# Swapping side chains on a nanobody against a Methylopila toxin

Our target is a toxin from Methylopila: MAYRTTAAAKADLFALFRYGVENFGVAKADAYFSDLLDALDLVSDAPGVGVARPELDPPCRVLFHRLHAIYYGVESDGGVLILRVLHATRDWRRHL

Our starting binder is a nanobody, numbered sequentially along its chain: EVQLVESGGGLVQAGGSLRLSCVASGISVSRGMFAWYRQPPGNERDWVATILQDDTDPADSVKGRFTVSRDNAKNTLYLQMNSLEPEDTATYYCWDSKHTIWGQGTLVTVSS

Predicted complex (target, then binder):
Amino acid sequence: MAYRTTAAAKADLFALFRYGVENFGVAKADAYFSDLLDALDLVSDAPGVGVARPELDPPCRVLFHRLHAIYYGVESDGGVLILRVLHATRDWRRHL
Amino acid sequence: EVQLVESGGGLVQAGGSLRLSCVASGISVSRGMFAWYRQPPGNERDWVATILQDDTDPADSVKGRFTVSRDNAKNTLYLQMNSLEPEDTATYYCWDSKHTIWGQGTLVTVSS
């Protein structure tokens, strides 16, 4: 299954990869990011795996995966839209 | 079996241009995240640029000079390198994040 990403989610993913390479080296960044992309595929294939967060704006589902939280919604056509990918300990409101 | 094969390297004068190719087999370049890396002689492998779907993110050291693209019909990734400098001398590799595999690399030598 394919997923779509918002511009913000793409920026999150690029920033995560840059940060990983710059701070932990290519090998660790590659391994972590490969695992993260598998988690995105998982939410695309089984959108119910994340916890519903109807109180968030926009209302969405969240899957915590290792060090990051994947925020996503299910669109009217049944497809998954990745909204954000943020560090799990961060208050996402601080980064708006 | 999944394979990535780089080509297009060679000797070029400073200020020149080259286009590298990475032909994929066993996987589709239209899905997942791919990257270009380079390994200068005697140094560790450095990140050059990434491509995710239709968007790219070049490293600061090559931004404005290198462009990543793909041709889904040929299942090929490209790295267009312009305004080459001697510091760009390296073996260039493409990389697939889903399968964590590397190609054999293609050597680029930029002479002053």

Every structure here, and every effect on binding, is a computer prediction rather than a measurement.

## 1. L52I

We begin in the binder's CDR2 with L52I, and predicted affinity holds steady. Isoleucine rests against the target's Leu13 and Phe14, just as leucine does, while binder Met33 loses touch with Phe14. The starting design remains our baseline, the best so far.

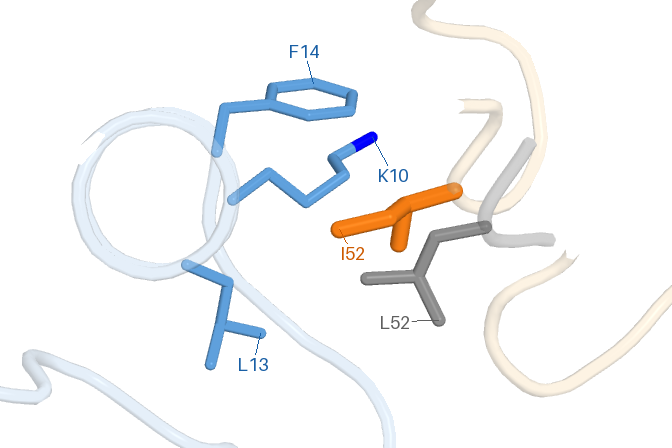
L52I beside target Lys10, Leu13 and Phe14, with the old side chain gray, the new one orange and target residues blue. Here and below, any dashes link polar atoms that lie close in one sampled model; some don't hold up in repeat predictions, and the text doesn't count them.

## 2. K98R

In CDR3, K98R leaves predicted affinity about the same. Lysine forms salt bridges with target Asp38 and Asp41, whereas arginine only grazes Ser34 and Asp41. Perhaps a positive charge near this acidic patch matters more than the exact pairing. We keep lysine.

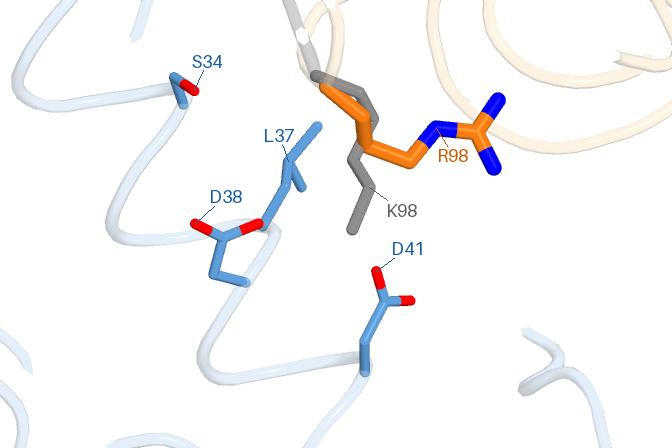
K98R near target Ser34, Leu37, Asp38 and Asp41.

## 3. W95E

With W95E, also in CDR3, predicted affinity rises. Tryptophan lies against target Phe17 and Asp30; glutamate gives that up and puts a negative charge beside Asp30, which also loses its hydrogen bond to binder Tyr37.

Meanwhile, binder Leu52 reaches target Lys10, and a backbone hydrogen bond to target Ser34 passes from binder Ser97 to Lys98. These contacts don't readily explain the gain, but this mutant becomes the baseline.

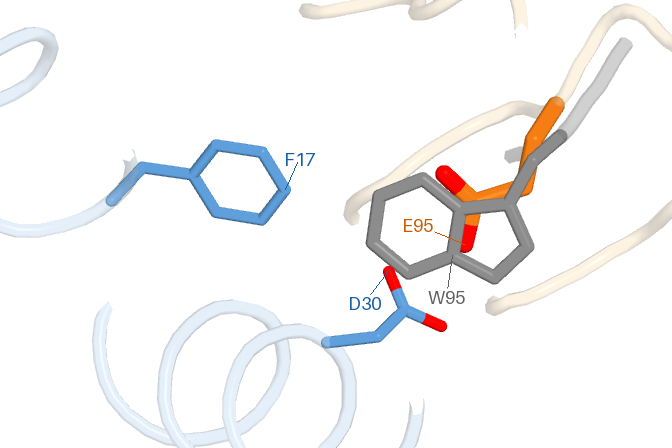
W95E beside target Phe17 and Asp30.

## 4. K98M

Next comes K98M, and predicted affinity falls. Methionine keeps the backbone hydrogen bond to target Ser34 and the contact with Leu37, but cannot form salt bridges with Asp38 and Asp41. The missing charge is the likely cost, and lysine stays.

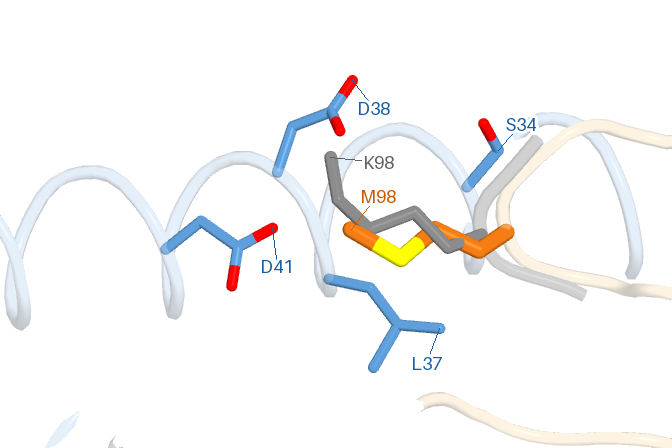
K98M with target Ser34, Leu37, Asp38 and Asp41.

## 5. T56V

The CDR2 swap T56V makes no real difference to predicted affinity. It replaces a hydroxyl with a methyl, and either side chain merely brushes target Phe14. The baseline stands.

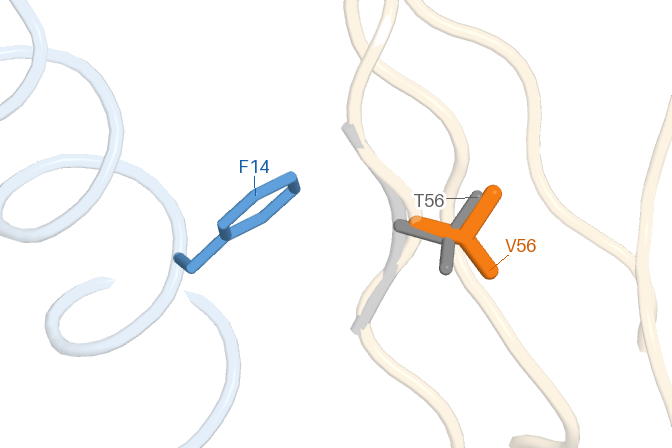
T56V next to target Phe14.

## 6. L52I

We return to L52I, now with Glu95 in place, and predicted affinity rises. In this baseline, leucine touches target Lys10 and Phe14, and isoleucine adds Leu13. Elsewhere, binder Met33 meets target Tyr3, binder Ser97 meets target Phe33, and binder Tyr37 recovers its hydrogen bond to target Asp30.

The same swap is neutral in the starting design, so the value of isoleucine's shape apparently depends on how the rest of the binder sits. We carry W95E and L52I forward.

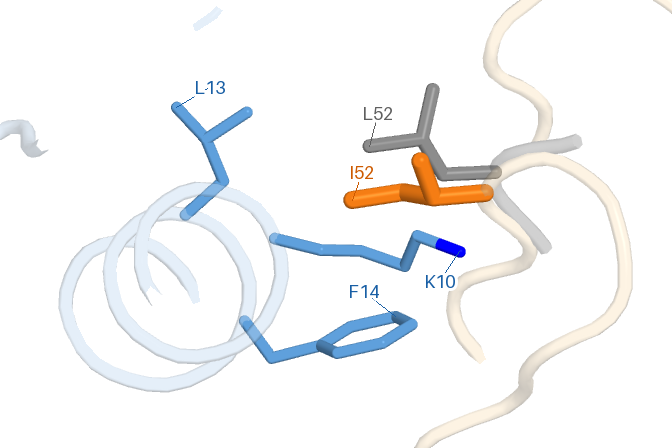
L52I among target Lys10, Leu13 and Phe14.

## 7. S97P

Predicted affinity falls with S97P in CDR3. Serine touches target Phe33, while proline turns to Phe17. Binder Met33 and Ala35 also reach Phe17, and binder Trp102 reaches target Val26, but Met33 loses target Tyr3. Proline restricts the backbone, which may bend this loop unfavorably. We keep serine.

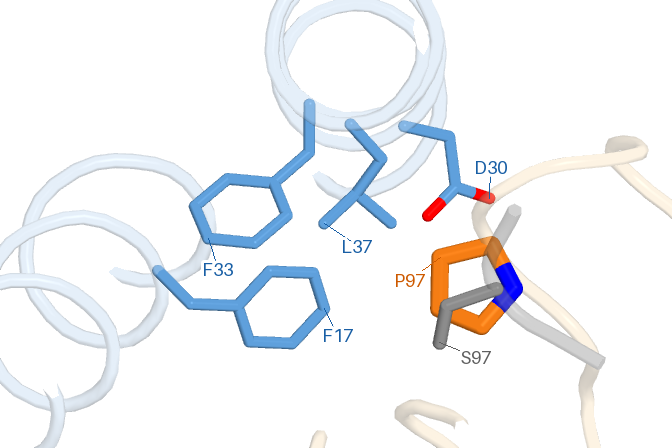
S97P with target Phe17, Asp30, Phe33 and Leu37.

## 8. K98F

Now take K98F: predicted affinity falls sharply. The ring lies against target Leu37 and Asp41, but both salt bridges and the backbone hydrogen bond to Ser34 disappear. Binder Met33 also loses target Tyr3 and Leu37, and binder Tyr37 loses its bond to target Asp30. A rigid ring probably adds a poor fit to the cost of losing the charge, and we leave it behind.

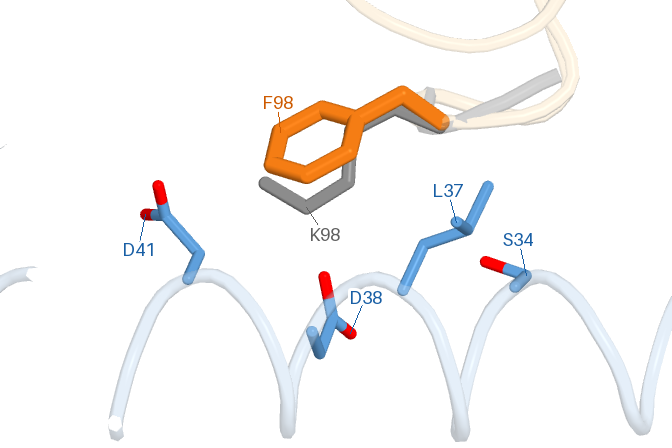
K98F beside target Ser34, Leu37, Asp38 and Asp41.

## 9. I52F

For the I52F mutant, predicted affinity falls. Phenylalanine keeps isoleucine's contacts with target Lys10, Leu13 and Phe14 and adds Thr5. However, binder Met33 slips off target Tyr3, binder Asp55 stops leaning on Lys10, and binder Tyr37 loses its hydrogen bond. The larger ring may unsettle its neighbors, so isoleucine remains.

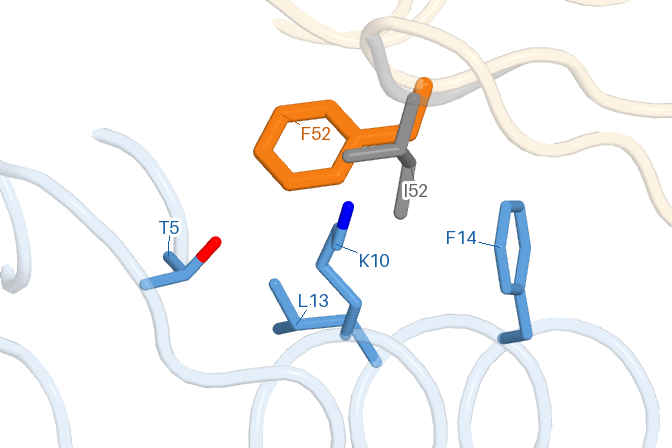
I52F among target Thr5, Lys10, Leu13 and Phe14.

## 10. T100Y

Further along CDR3 we have T100Y, and predicted affinity falls. Threonine scarcely reaches target Asp30 and Ser34, whereas tyrosine presses against both. Nearby contacts shift: binder Ser97 gains a backbone hydrogen bond to Ser34, and binder Lys98 leans on target Asp41 instead of Asp38. Bulk may be awkward against this polar stretch of helix. We keep threonine.

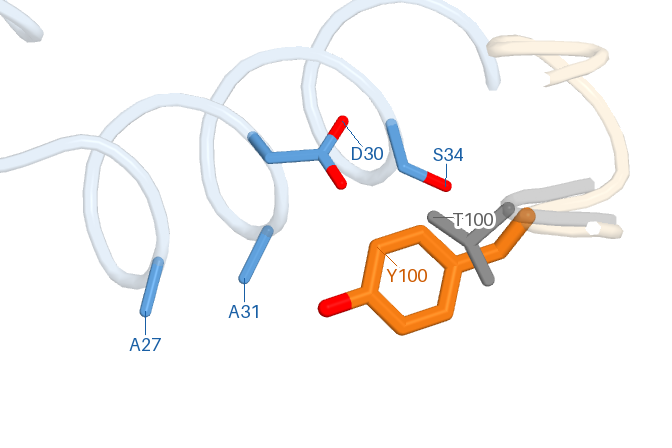
T100Y near target Ala27, Asp30, Ala31 and Ser34.

## 11. I52R

With I52R, predicted affinity falls steeply. This mutant cannot be placed reliably on the target, so we have no new contacts to read. Isoleucine sits among target Lys10, Leu13 and Phe14, and a long, positive side chain plausibly suits neither the greasy surface nor the lysine. The baseline is unchanged.

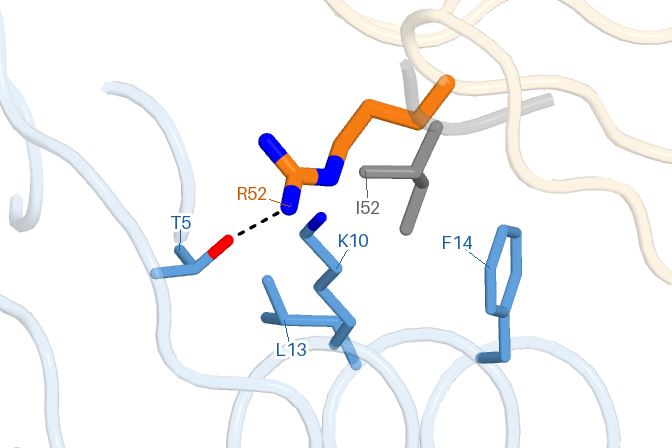
I52R with target Thr5, Lys10, Leu13 and Phe14.

## 12. T56Y

The next swap is T56Y, and predicted affinity rises. Tyrosine, like threonine, only skims target Phe14, and nothing shifts elsewhere, so the contacts leave this gain unexplained. Tyr56 joins Ile52 and Glu95 in the baseline.

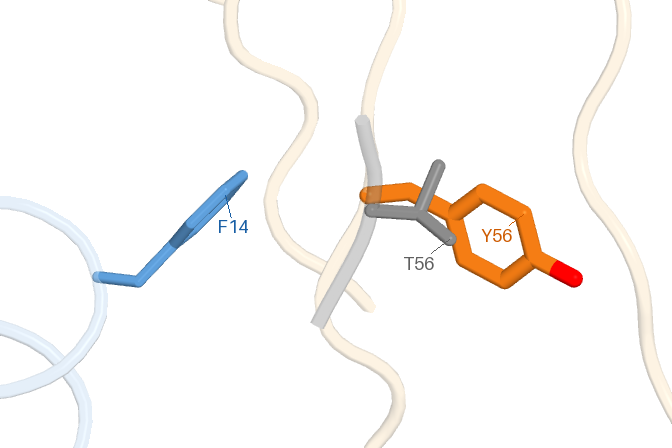
T56Y beside target Phe14.

## 13. I52W

Predicted affinity falls a long way with I52W. Tryptophan keeps target Leu13 and Phe14, drops Lys10, and spreads onto Tyr3, Thr5 and Leu37. Binder Met33 trades Tyr3 and Leu37 for Phe14, and binder Tyr37 loses its bond to target Asp30. The big ring seems to take space that Met33 already fills well. We stay with isoleucine.

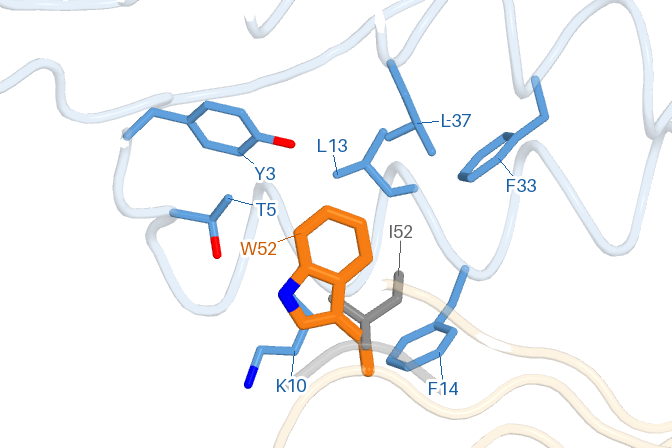
I52W among target Tyr3, Thr5, Lys10, Leu13, Phe14, Phe33 and Leu37.

## 14. T50V

At the start of CDR2 comes T50V, and predicted affinity falls. Threonine touches target Phe14; valine touches Phe17 and Phe33 as well. More hydrophobic contact would normally look helpful, so the contacts don't account for the loss. Threonine stays.

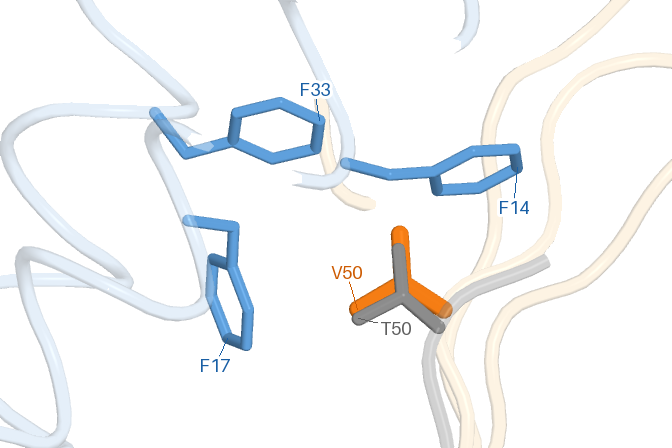
T50V facing target Phe14, Phe17 and Phe33.

## 15. P58W

With P58W, at the other end of CDR2, predicted affinity falls. Both residues make a backbone hydrogen bond to target Arg18, and tryptophan adds no contact. Proline's stiffness may help hold the loop in shape, though the contacts cannot tell us. We keep proline.

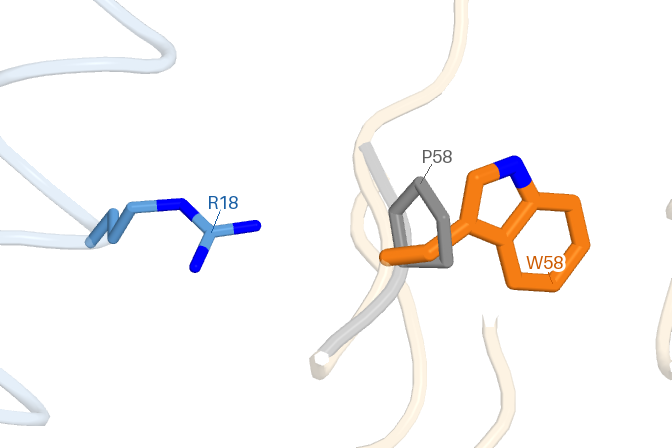
P58W next to target Arg18.

## 16. Q53S

Predicted affinity hardly moves with Q53S in CDR2. Glutamine makes glancing contact with target Thr5 and Lys10, and the shorter serine with Lys10 alone, so there seems little to lose. The baseline keeps glutamine.

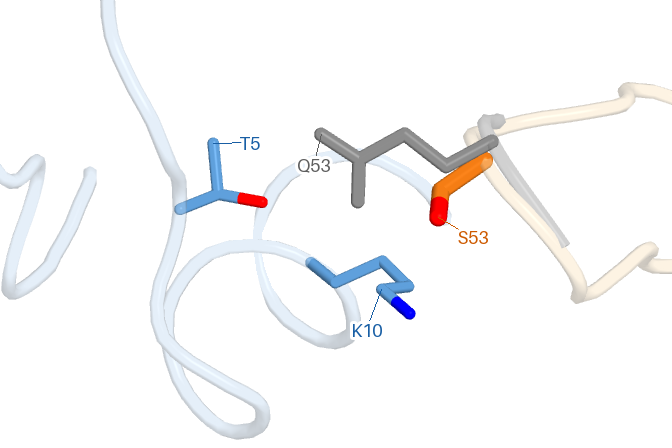
Q53S near target Thr5 and Lys10.

## 17. T100S

The T100S swap leaves predicted affinity level. Serine forms a hydrogen bond with target Asp30, which threonine only brushes. Such a bond competes with water and may bring little net benefit. Threonine remains.

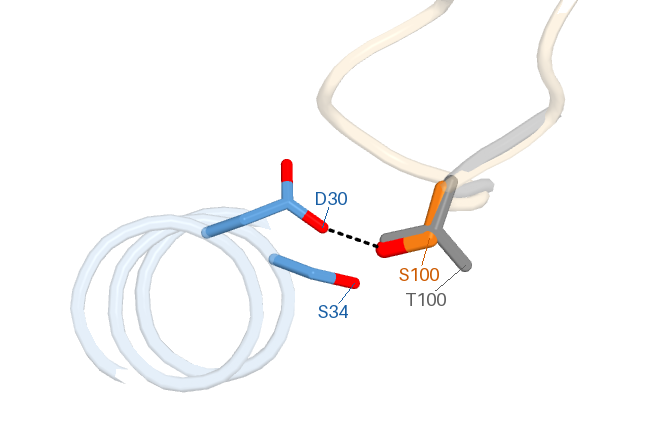
T100S beside target Asp30 and Ser34.

## 18. Y56R

With Y56R, predicted affinity falls sharply. Both side chains just graze target Phe14, so direct contacts offer no explanation. One possibility is charge: arginine lands between binder Asp55 and Asp57 and may weaken their attraction to target Lys10 and Arg18. We keep tyrosine.

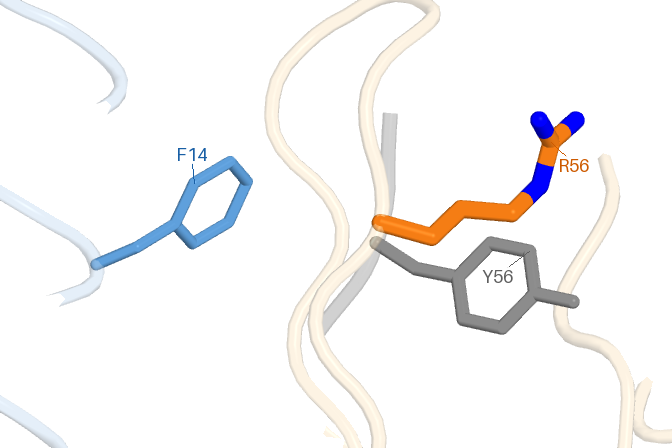
Y56R next to target Phe14.

## What this target wants from a binder

Our best design carries L52I, T56Y and W95E, and its predicted affinity is far above the start, with a confidently modelled interface.

Here is its sequence: EVQLVESGGGLVQAGGSLRLSCVASGISVSRGMFAWYRQPPGNERDWVATIIQDDYDPADSVKGRFTVSRDNAKNTLYLQMNSLEPEDTATYYCEDSKHTIWGQGTLVTVSS

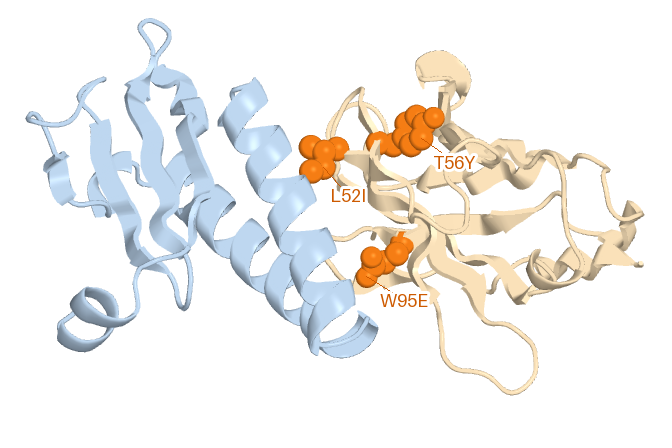
The final complex, with the target pale blue, the binder pale orange and the side chains changed by L52I, T56Y and W95E as orange spheres.

The predictions favor a snug fit along the hydrophobic face of the target's helices. Binder Trp47 covers target Phe17, Arg18 and Val21, and binder Met33 meets target Tyr3, Leu13, Phe33 and Leu37. Binder Thr50 and Ile52 share target Phe14. Position 52 does best with a medium, branched hydrophobic side chain, and poorly with aromatic rings or arginine.

Around that core, they mostly favor complementary charge. Binder Asp54 and Asp55 pair with target Lys10, and binder Asp57 and Asp60 with target Arg18, although no swap tests these pairs directly. Binder position 98 prefers a positive side chain facing target Asp38 and Asp41. Glu95 and Tyr56 are also favored in the binder, for reasons the contacts don't reveal, and Glu95 despite a like charge nearby.

Finally, the predictions argue against valine at binder position 50, arginine at 56, tryptophan at 58, proline at 97 and tyrosine at 100. Several of those swaps add contacts, so touching more of this target is no guarantee that predicted affinity will rise.